Biochemist: The target is a DUF1735 domain-containing protein from Marivirga sp. BKB1-2. What is the site like?

Structural biologist: It is largely hydrophobic and aromatic, formed by strands, loops and some helix, with acidic residues among them. Every structure and effect here is computed, not measured.

Biochemist: The target sequence is: MKLKSTFKLSLIALFTLSIFACDEFDDILDIDVPQNFEKTARVLSDQAKDTTVLVIIDPSVEEIQEYKDRVKEFTLERLTLQVNDRIDASAPTSIAISLTFFGANPGAPFFEVENSLDYTSETDIEIPDAILEEIEGYVENFEPFAFHVIASSEGPVDFDAVFNIYGLLTVSPESNN

The starting minibinder, 74 residues long, is: MDEEKIEKLKKKYSDEKVDIVEEVLEELVKESENSDIESLEKLLRRILKQILDDEEDIEIAEELFEEMLEEYNQ

Backbone model:
């Protein structure tokens, strides 16, 4: 009764060959391209008030456009904030900042900070999963998206709120057809 | 900006909401220098749905956008 062992070895060889011949998956040849989208909101006020700035990010700019027909996925890794105080004023002013995303659901601010001076270095912002998924969809489809920056100052301010979105663009191999 | 259309919105919405709509329109018009207008119209509608309650009001703001684009390009 040794025939069964020989048959199993032949089947394993045929199965292995079939798997190898079918290993031509496009996903194996995909590459991840690091991307970042930087946008600066200028917050300028000569008095104490709430200042609202619309931040618009459009993924269809030249950099990412070269991949347009090959994009499979965008994976958002980080959203960061850095506050660059541009003041010639006598003292820096602490500003409360809140961010509200224009997405599928009306919403409260997804991020709030009471003291912008804690953000003078590039610092990660926590993003709710629902908003993260929406942004990933907009980038994958080369559609613009926006959020409001609301800055509450107790005096004159002149600073830049610099936002960076970092992620990976998964693209299929380039085709000559 | 068309004063009649803005006054229609002011009758229904707070001054804060109308100011937001006006600023969104102005910023998207400026962004049209760098972005495809059809894409900006989709973004505008998405923003307006969060600010305005009725489709009629959204359409008023979209008509304002078109008028402002025409003036900007002159």
């Amino acid at each position: 009764m040794k025939l069964k062992s020989t048959f199993k070895l032949s089947l394993i060889a045929l199965f292995t060959l079939s798997i190898f011949a079918c290993d031509e998956f496009d996903d194996i040849l995909d590459i991840d391209v690091p991307q970042n989208f930087e946008k600066t909101a200028r917050v300028l006020s000569d008095q104490a008030k709430d200042t609202t700035v619309l931040v618009i990010i459009d993924p269809s700019v030249e950099e990412i456009q070269e991949y347009k027909d090959r994009v499979k996925e965008f994976t958002l890794e980080r959203l960061t904030l850095q506050v660059n105080d541009r003041i010639d004023a006598s003292a820096p002013t602490s500003i409360a900042i809140s961010l509200t995303f224009f997405g599928a659901n009306p919403g409260a601010p997804f991020f709030e900070v009471e003291n912008s001076l804690d953000y003078t270095s590039e610092t990660d912002i926590e993003i709710p999963d629902a908003i993260l998924e929406e942004i990933e969809g907009y980038v994958e489809n080369f559609e613009p998206f926006a959020f409001h920056v609301i800055a509450s100052s107790e005096g004159p301010v002149d600073f830049d709120a610099v936002f960076n979105i970092y992620g990976l663009l998964t693209v299929s191999p380039e085709s000559n057809n | 900006m068309d004063e009649e259309k803005i006054e229609k919105l002011k009758k229904k919405y707070s001054d804060e909401k109308v100011d937001i709509v006006e600023e969104v329109l102005e910023e998207l018009v400026k962004e049209s220098e760098n972005s495809d207008i059809e894409s900006l119209e989709k973004l505008l509608r998405r923003i307006l749905k969060q600010i305005l309650d009725d489709e009629e009001d959204i359409e008023i703001a979209e008509e304002l956008f078109e008028e402002m684009l025409e003036e900007y390009n002159q």

Would the binder mutations Ile20Ser and Lys42Arg be a step backward?

Structural biologist: No, a predicted step forward, and this design becomes the incumbent. Ser20 gives up isoleucine's packing on target His148. On the binder's third helix, Arg42 forms a salt bridge with target Glu143, where lysine had no steady contact. That bridge plausibly helps, though neither mutation is tried alone.

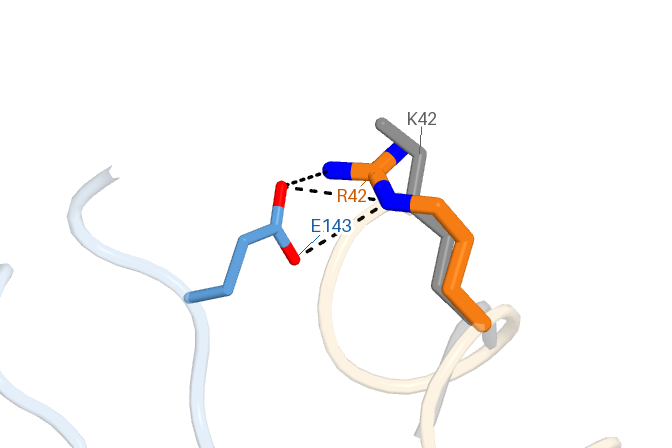
Lys42Arg beside target Glu143, with the old side chain gray, the new one orange and target residues blue. The close-ups each come from a single predicted structure, whose polar contacts are dashed; the text counts only contacts that most of the models share.

Biochemist: Do Glu31Tyr and Gln50Glu make a stronger or weaker binder?

Structural biologist: Weaker, by prediction. On the second helix, Tyr31 keeps the packing on target Ile56, replaces a like-charge approach to target Asp58 with packing, and hydrogen-bonds to target Lys39. Glu50 packs on target Phe102 and Pro106 as glutamine did, but a charge may sit poorly against those nonpolar rings.

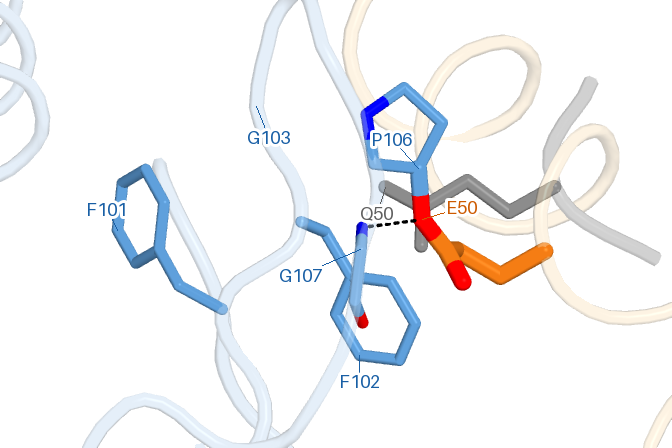
Gln50Glu near target Phe102, Gly103 and Pro106.

Biochemist: Any binding benefit from Glu27Phe with Arg46Phe?

Structural biologist: None; the pair is a large predicted liability. In the incumbent, Glu27 rests on target Leu54, while Arg46 packs on target Tyr138 and hydrogen-bonds to it and to the target's Pro144 backbone. Phenylalanine cannot make those bonds, but no reliable pose emerges to show what happens.

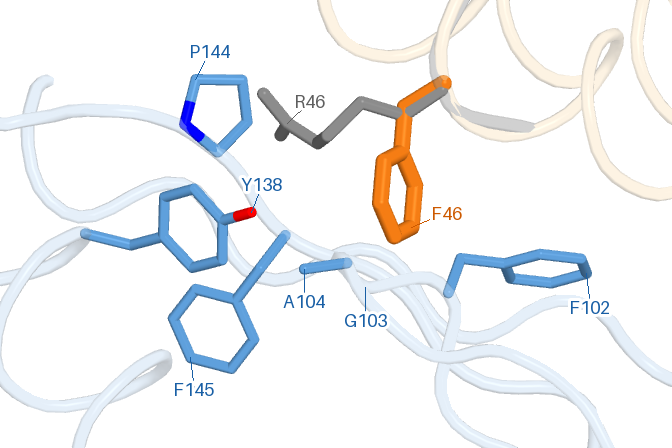
Arg46Phe laid onto the incumbent's pose, near target Tyr138 and Pro144.

Biochemist: Is Glu31Phe with Gln50Ile better, worse or a tie?

Structural biologist: Worse, as modelled. Phe31 lies against target Ile56 and Asp58, removing the like-charge pairing, and Ile50 keeps glutamine's contacts with target Phe102 and Pro106. The contacts don't explain the loss.

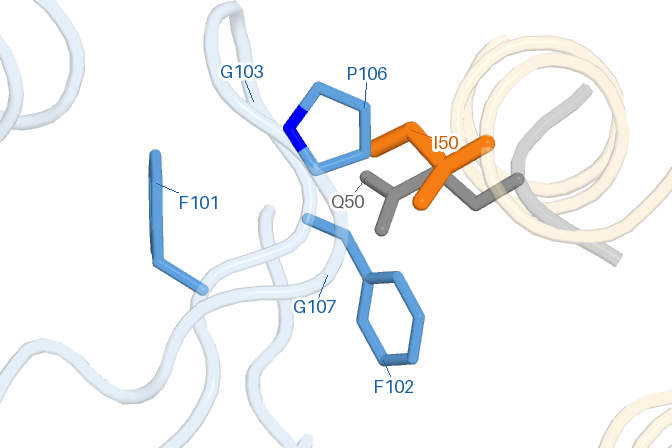
Gln50Ile near target Phe102 and Pro106.

Biochemist: What would you expect from Asn34Met and Ile47Trp?

Structural biologist: Expect weaker binding, likely. Position 34 makes no lasting contact either way. Ile47 touched target Leu54 and Phe102, but Trp47 keeps only Phe102. The binder shifts, with its Val24 leaving target Leu54 and its Leu28 leaving target Ile56. The indole may be too bulky for this spot.

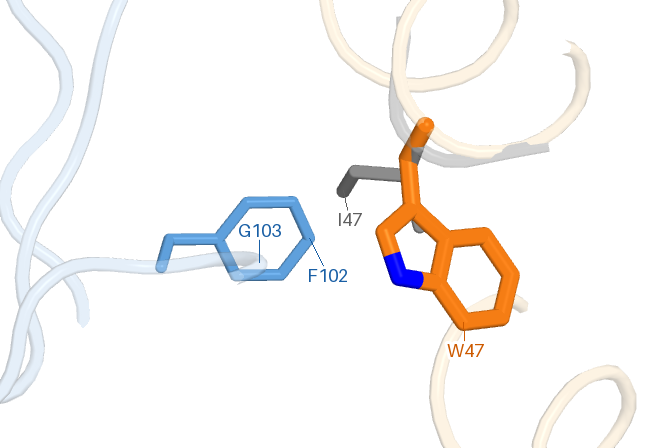
Ile47Trp near target Phe102 and Gly103, with the old binder laid onto the new pose.

Biochemist: Which direction does binding move with Glu31Tyr and Ile47Phe?

Structural biologist: Steeply downward in the prediction, and the binder docks differently. Tyr31 leaves target Ile56 to pack on target Val53 and Leu54 and hydrogen-bond to the target's Thr52 backbone. Phe47 loses isoleucine's packing and only grazes target Gly103. Tyr31 kept its place earlier, so I suspect the ring at 47.

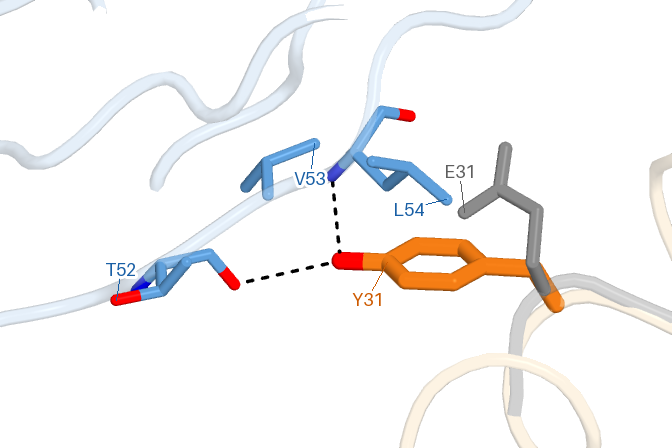
Glu31Tyr near target Thr52, Val53 and Leu54, with the old binder laid onto the new pose.

Biochemist: Would Arg46Leu with Gln50Leu set the binder back?

Structural biologist: Yes, predicted binding worsens greatly. Leucine cannot supply Arg46's hydrogen bonds to target Tyr138 and Pro144, and position 50, beside target Phe102 and Pro106, loses its polar tip too. With no trustworthy pose, I can't apportion the blame.

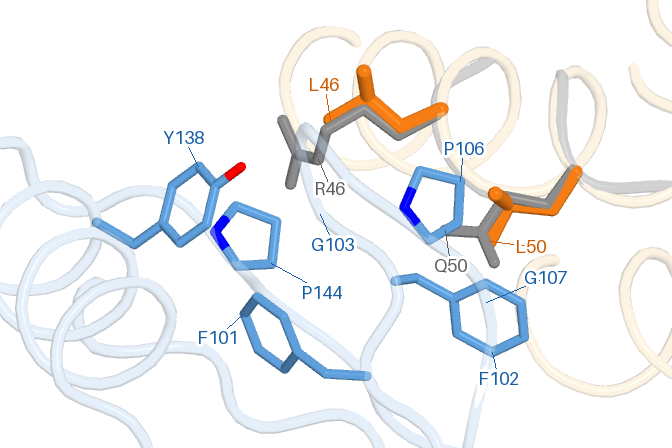
Gln50Leu and Arg46Leu laid onto the incumbent's pose, near target Phe102, Pro106, Tyr138 and Pro144.

Biochemist: Stronger or weaker with Ser35Tyr and Leu43Tyr?

Structural biologist: Much weaker, as computed, and in a different pose. Ser35, in a binder loop, hydrogen-bonded to target Asp58; Tyr35 instead packs on target Ile56 and bonds to the target backbone at Leu54 and Ile56. Tyr43 retains leucine's partners, target Pro144, Phe145 and Ala146. The larger rings may not fit the original arrangement.

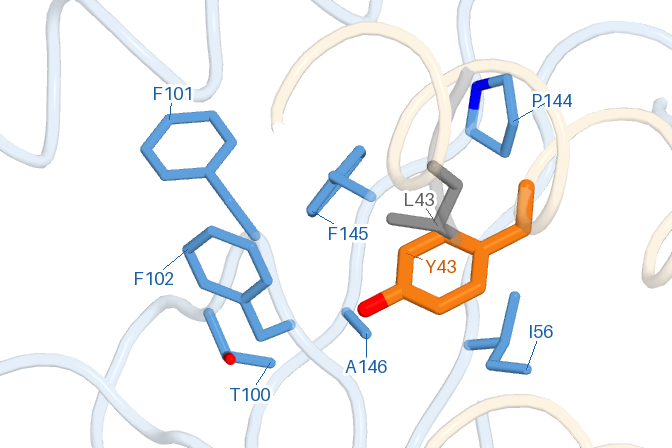
Leu43Tyr near target Pro144, Phe145 and Ala146.

Biochemist: Does binding gain anything from Gln50His and Ile51Leu?

Structural biologist: Yes, a predicted benefit, making this the incumbent, with Ser20 and Arg42 carried along. His50 keeps the packing on target Phe102 and Pro106 and hydrogen-bonds to the target's Gly103 backbone, as glutamine did in the starting design but not in the previous incumbent. A flat ring with a polar nitrogen suits both jobs. Position 51 has no steady contact before or after, though Leu51 could help indirectly.

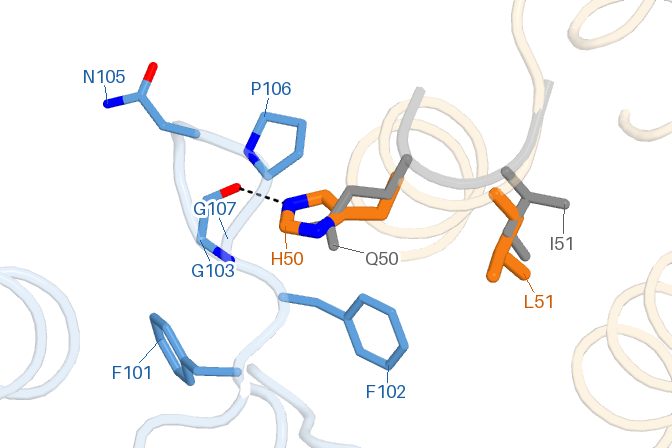
Gln50His and Ile51Leu near target Phe102, Gly103 and Pro106.

Biochemist: How would you tag Arg42Met with Leu43Phe: better, worse or tie?

Structural biologist: Far worse, by prediction. Methionine cannot keep the salt bridge to target Glu143, and phenylalanine may crowd target Pro144, Phe145 and Ala146, where leucine sat. That is inference, since the model finds no dependable pose.

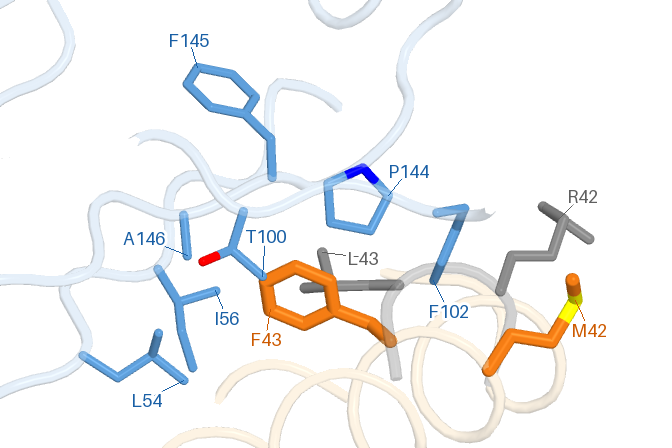
Leu43Phe and Arg42Met near target Pro144, Phe145 and Ala146.

Biochemist: What should I expect from Glu16Leu and Glu23Val?

Structural biologist: Expect roughly unchanged binding, so the incumbent stays. Leu16 packs on target Asp50, where glutamate had no stable contact. Glu23 only brushed target Thr52, and Val23 brushes that and target Leu54. Both positions seem peripheral.

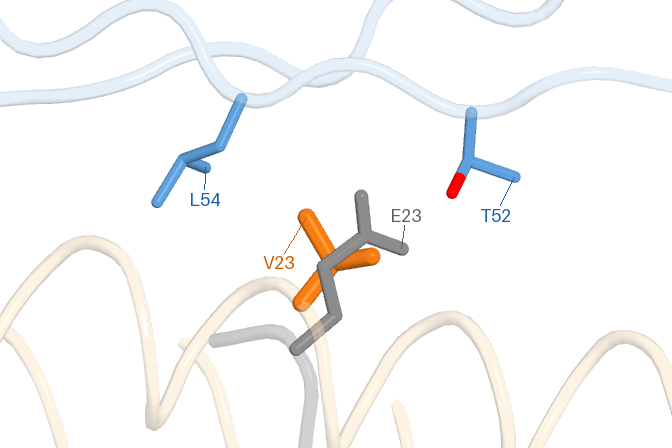
Glu23Val near target Thr52 and Leu54.

Biochemist: Which way does binding go with Glu23Val and Val24Ser?

Structural biologist: Nowhere; the prediction stays about flat. Val23 again skims the target strand, while Ser24 trades valine's packing on target Leu54 for a hydrogen bond to target His148. Binder Glu27 gains packing on target Ile56, and binder Glu31 a salt bridge to target Lys39. Gains and losses may cancel.

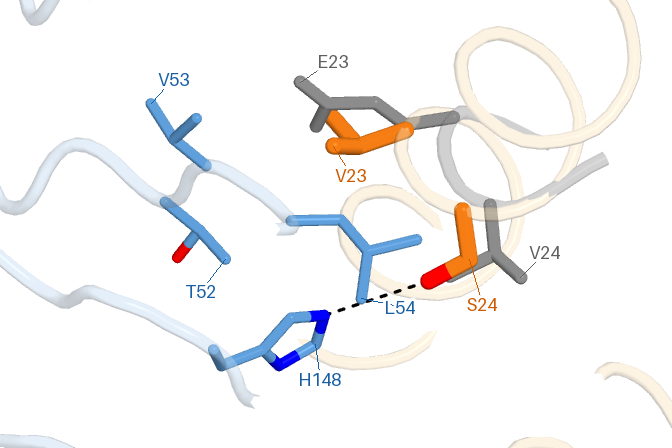
Val24Ser and Glu23Val near target Thr52, Leu54 and His148.

Biochemist: Would Asn34Ser with Arg46Leu be a step backward?

Structural biologist: No, the prediction is more like standing still. Ser34 loses only asparagine's faint touch on target Val61. Leu46 gives up arginine's bonds to target Tyr138 and Pro144 but packs on target Phe102 and Gly103. Those bonds are therefore not indispensable here, and the earlier large loss with Leu46 may depend on what occupies neighbouring position 50.

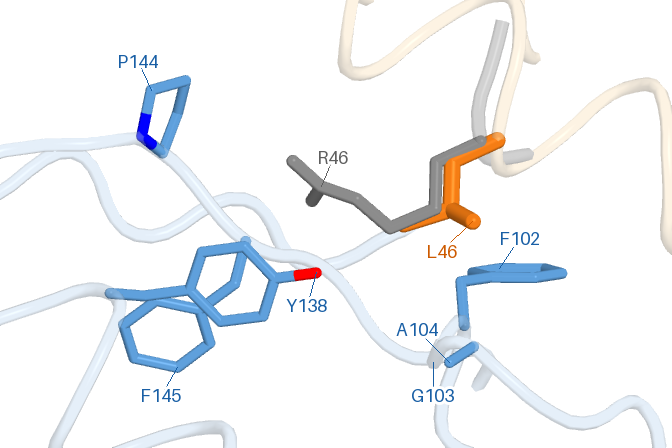
Arg46Leu near target Phe102, Gly103 and Tyr138.

Biochemist: Would you call the binder stronger or weaker with Ser35Asp and Arg42Asn?

Structural biologist: Weaker, as modelled. Asp35 replaces serine's hydrogen bond to target Asp58 by pressing one negative charge against another. Asn42, shorter and neutral, loses the bridge to target Glu143. Either could account for the decline.

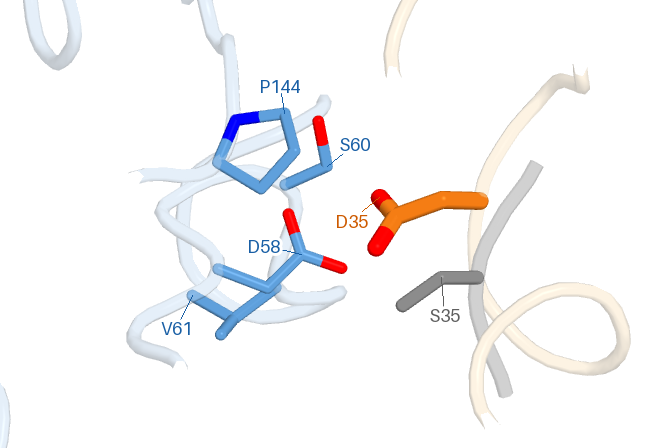
Ser35Asp near target Asp58.

Biochemist: Any benefit from Leu28Met and Arg46Phe?

Structural biologist: None; they are a predicted liability. Met28 packs on target Ile56 as leucine did. Phe46 loses arginine's hydrogen bonds and makes only glancing contact with target Phe102 and Tyr138, so it may lack the compensating packing that Leu46 found. New contacts from binder Glu23 to target Leu54 and binder Glu31 to target Lys39 don't make up the difference.

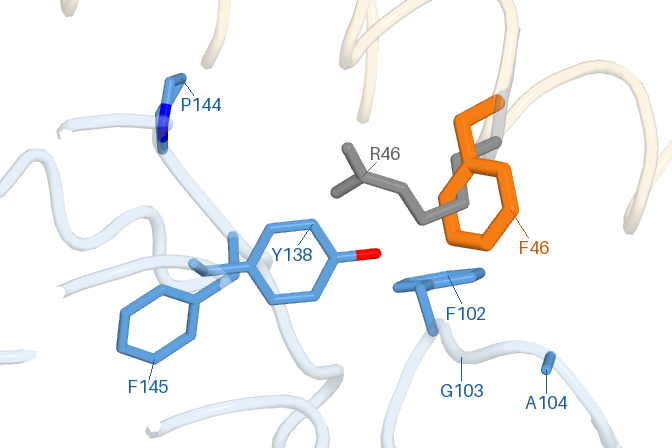
Arg46Phe near target Phe102 and Tyr138.

Biochemist: Better, worse or tie for Glu23Ala with Glu27Ser?

Structural biologist: A predicted tie. Ala23 drops a marginal contact with target Thr52. Ser27 packs on target Leu54, where glutamate only skimmed that residue and target Ile56. Neither glutamate appears to contribute much.

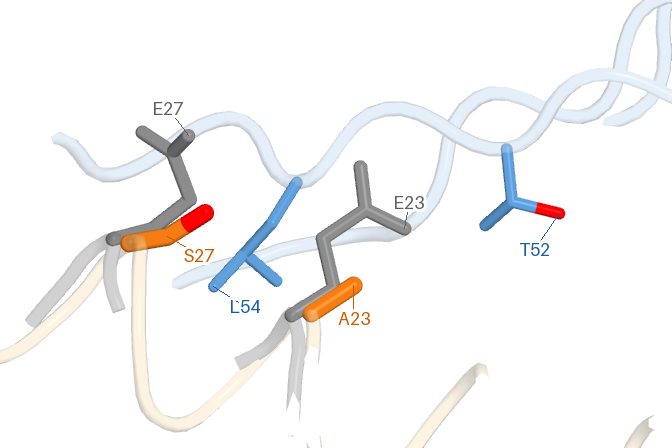
Glu27Ser and Glu23Ala near target Thr52 and Leu54.

Biochemist: Which design is best overall?

Structural biologist: The incumbent carrying Ile20Ser, Lys42Arg, Gln50His and Ile51Leu. It is predicted to bind far better than the start, with a confidently modelled interface. Its sequence is: MDEEKIEKLKKKYSDEKVDSVEEVLEELVKESENSDIESLERLLRRILKHLLDDEEDIEIAEELFEEMLEEYNQ

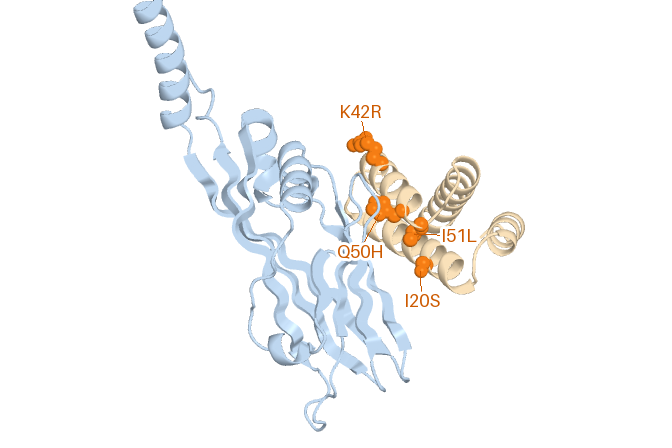
The final complex, with the target pale blue, the binder pale orange and side chains that differ from the start as orange spheres.

Biochemist: So what does this target want from a binder?

Structural biologist: The predictions favor an aliphatic center: binder Leu43 on target Pro144, Phe145 and Ala146, binder Ile47 on target Leu54 and Phe102, and binder Val24 and Leu28 on target Leu54 and Ile56. Around it they favor matched polar groups: Arg42 for target Glu143, a small neutral Ser35 for target Asp58, and His50 to pack on target Phe102 and Pro106 while bonding to the Gly103 backbone. Binder position 46 suits arginine, reaching target Tyr138, although leucine can hold even alongside His50. Binder positions 16, 23 and 34 look permissive, and 24 and 27 tolerate serine.

The predictions disfavor aromatic rings at binder positions 31, 35, 43, 46 and 47, acids at 35 and 50, aliphatic residues at 50, and losing the positive charge at 42. All those mutations come in pairs, so each individual warning is an inference.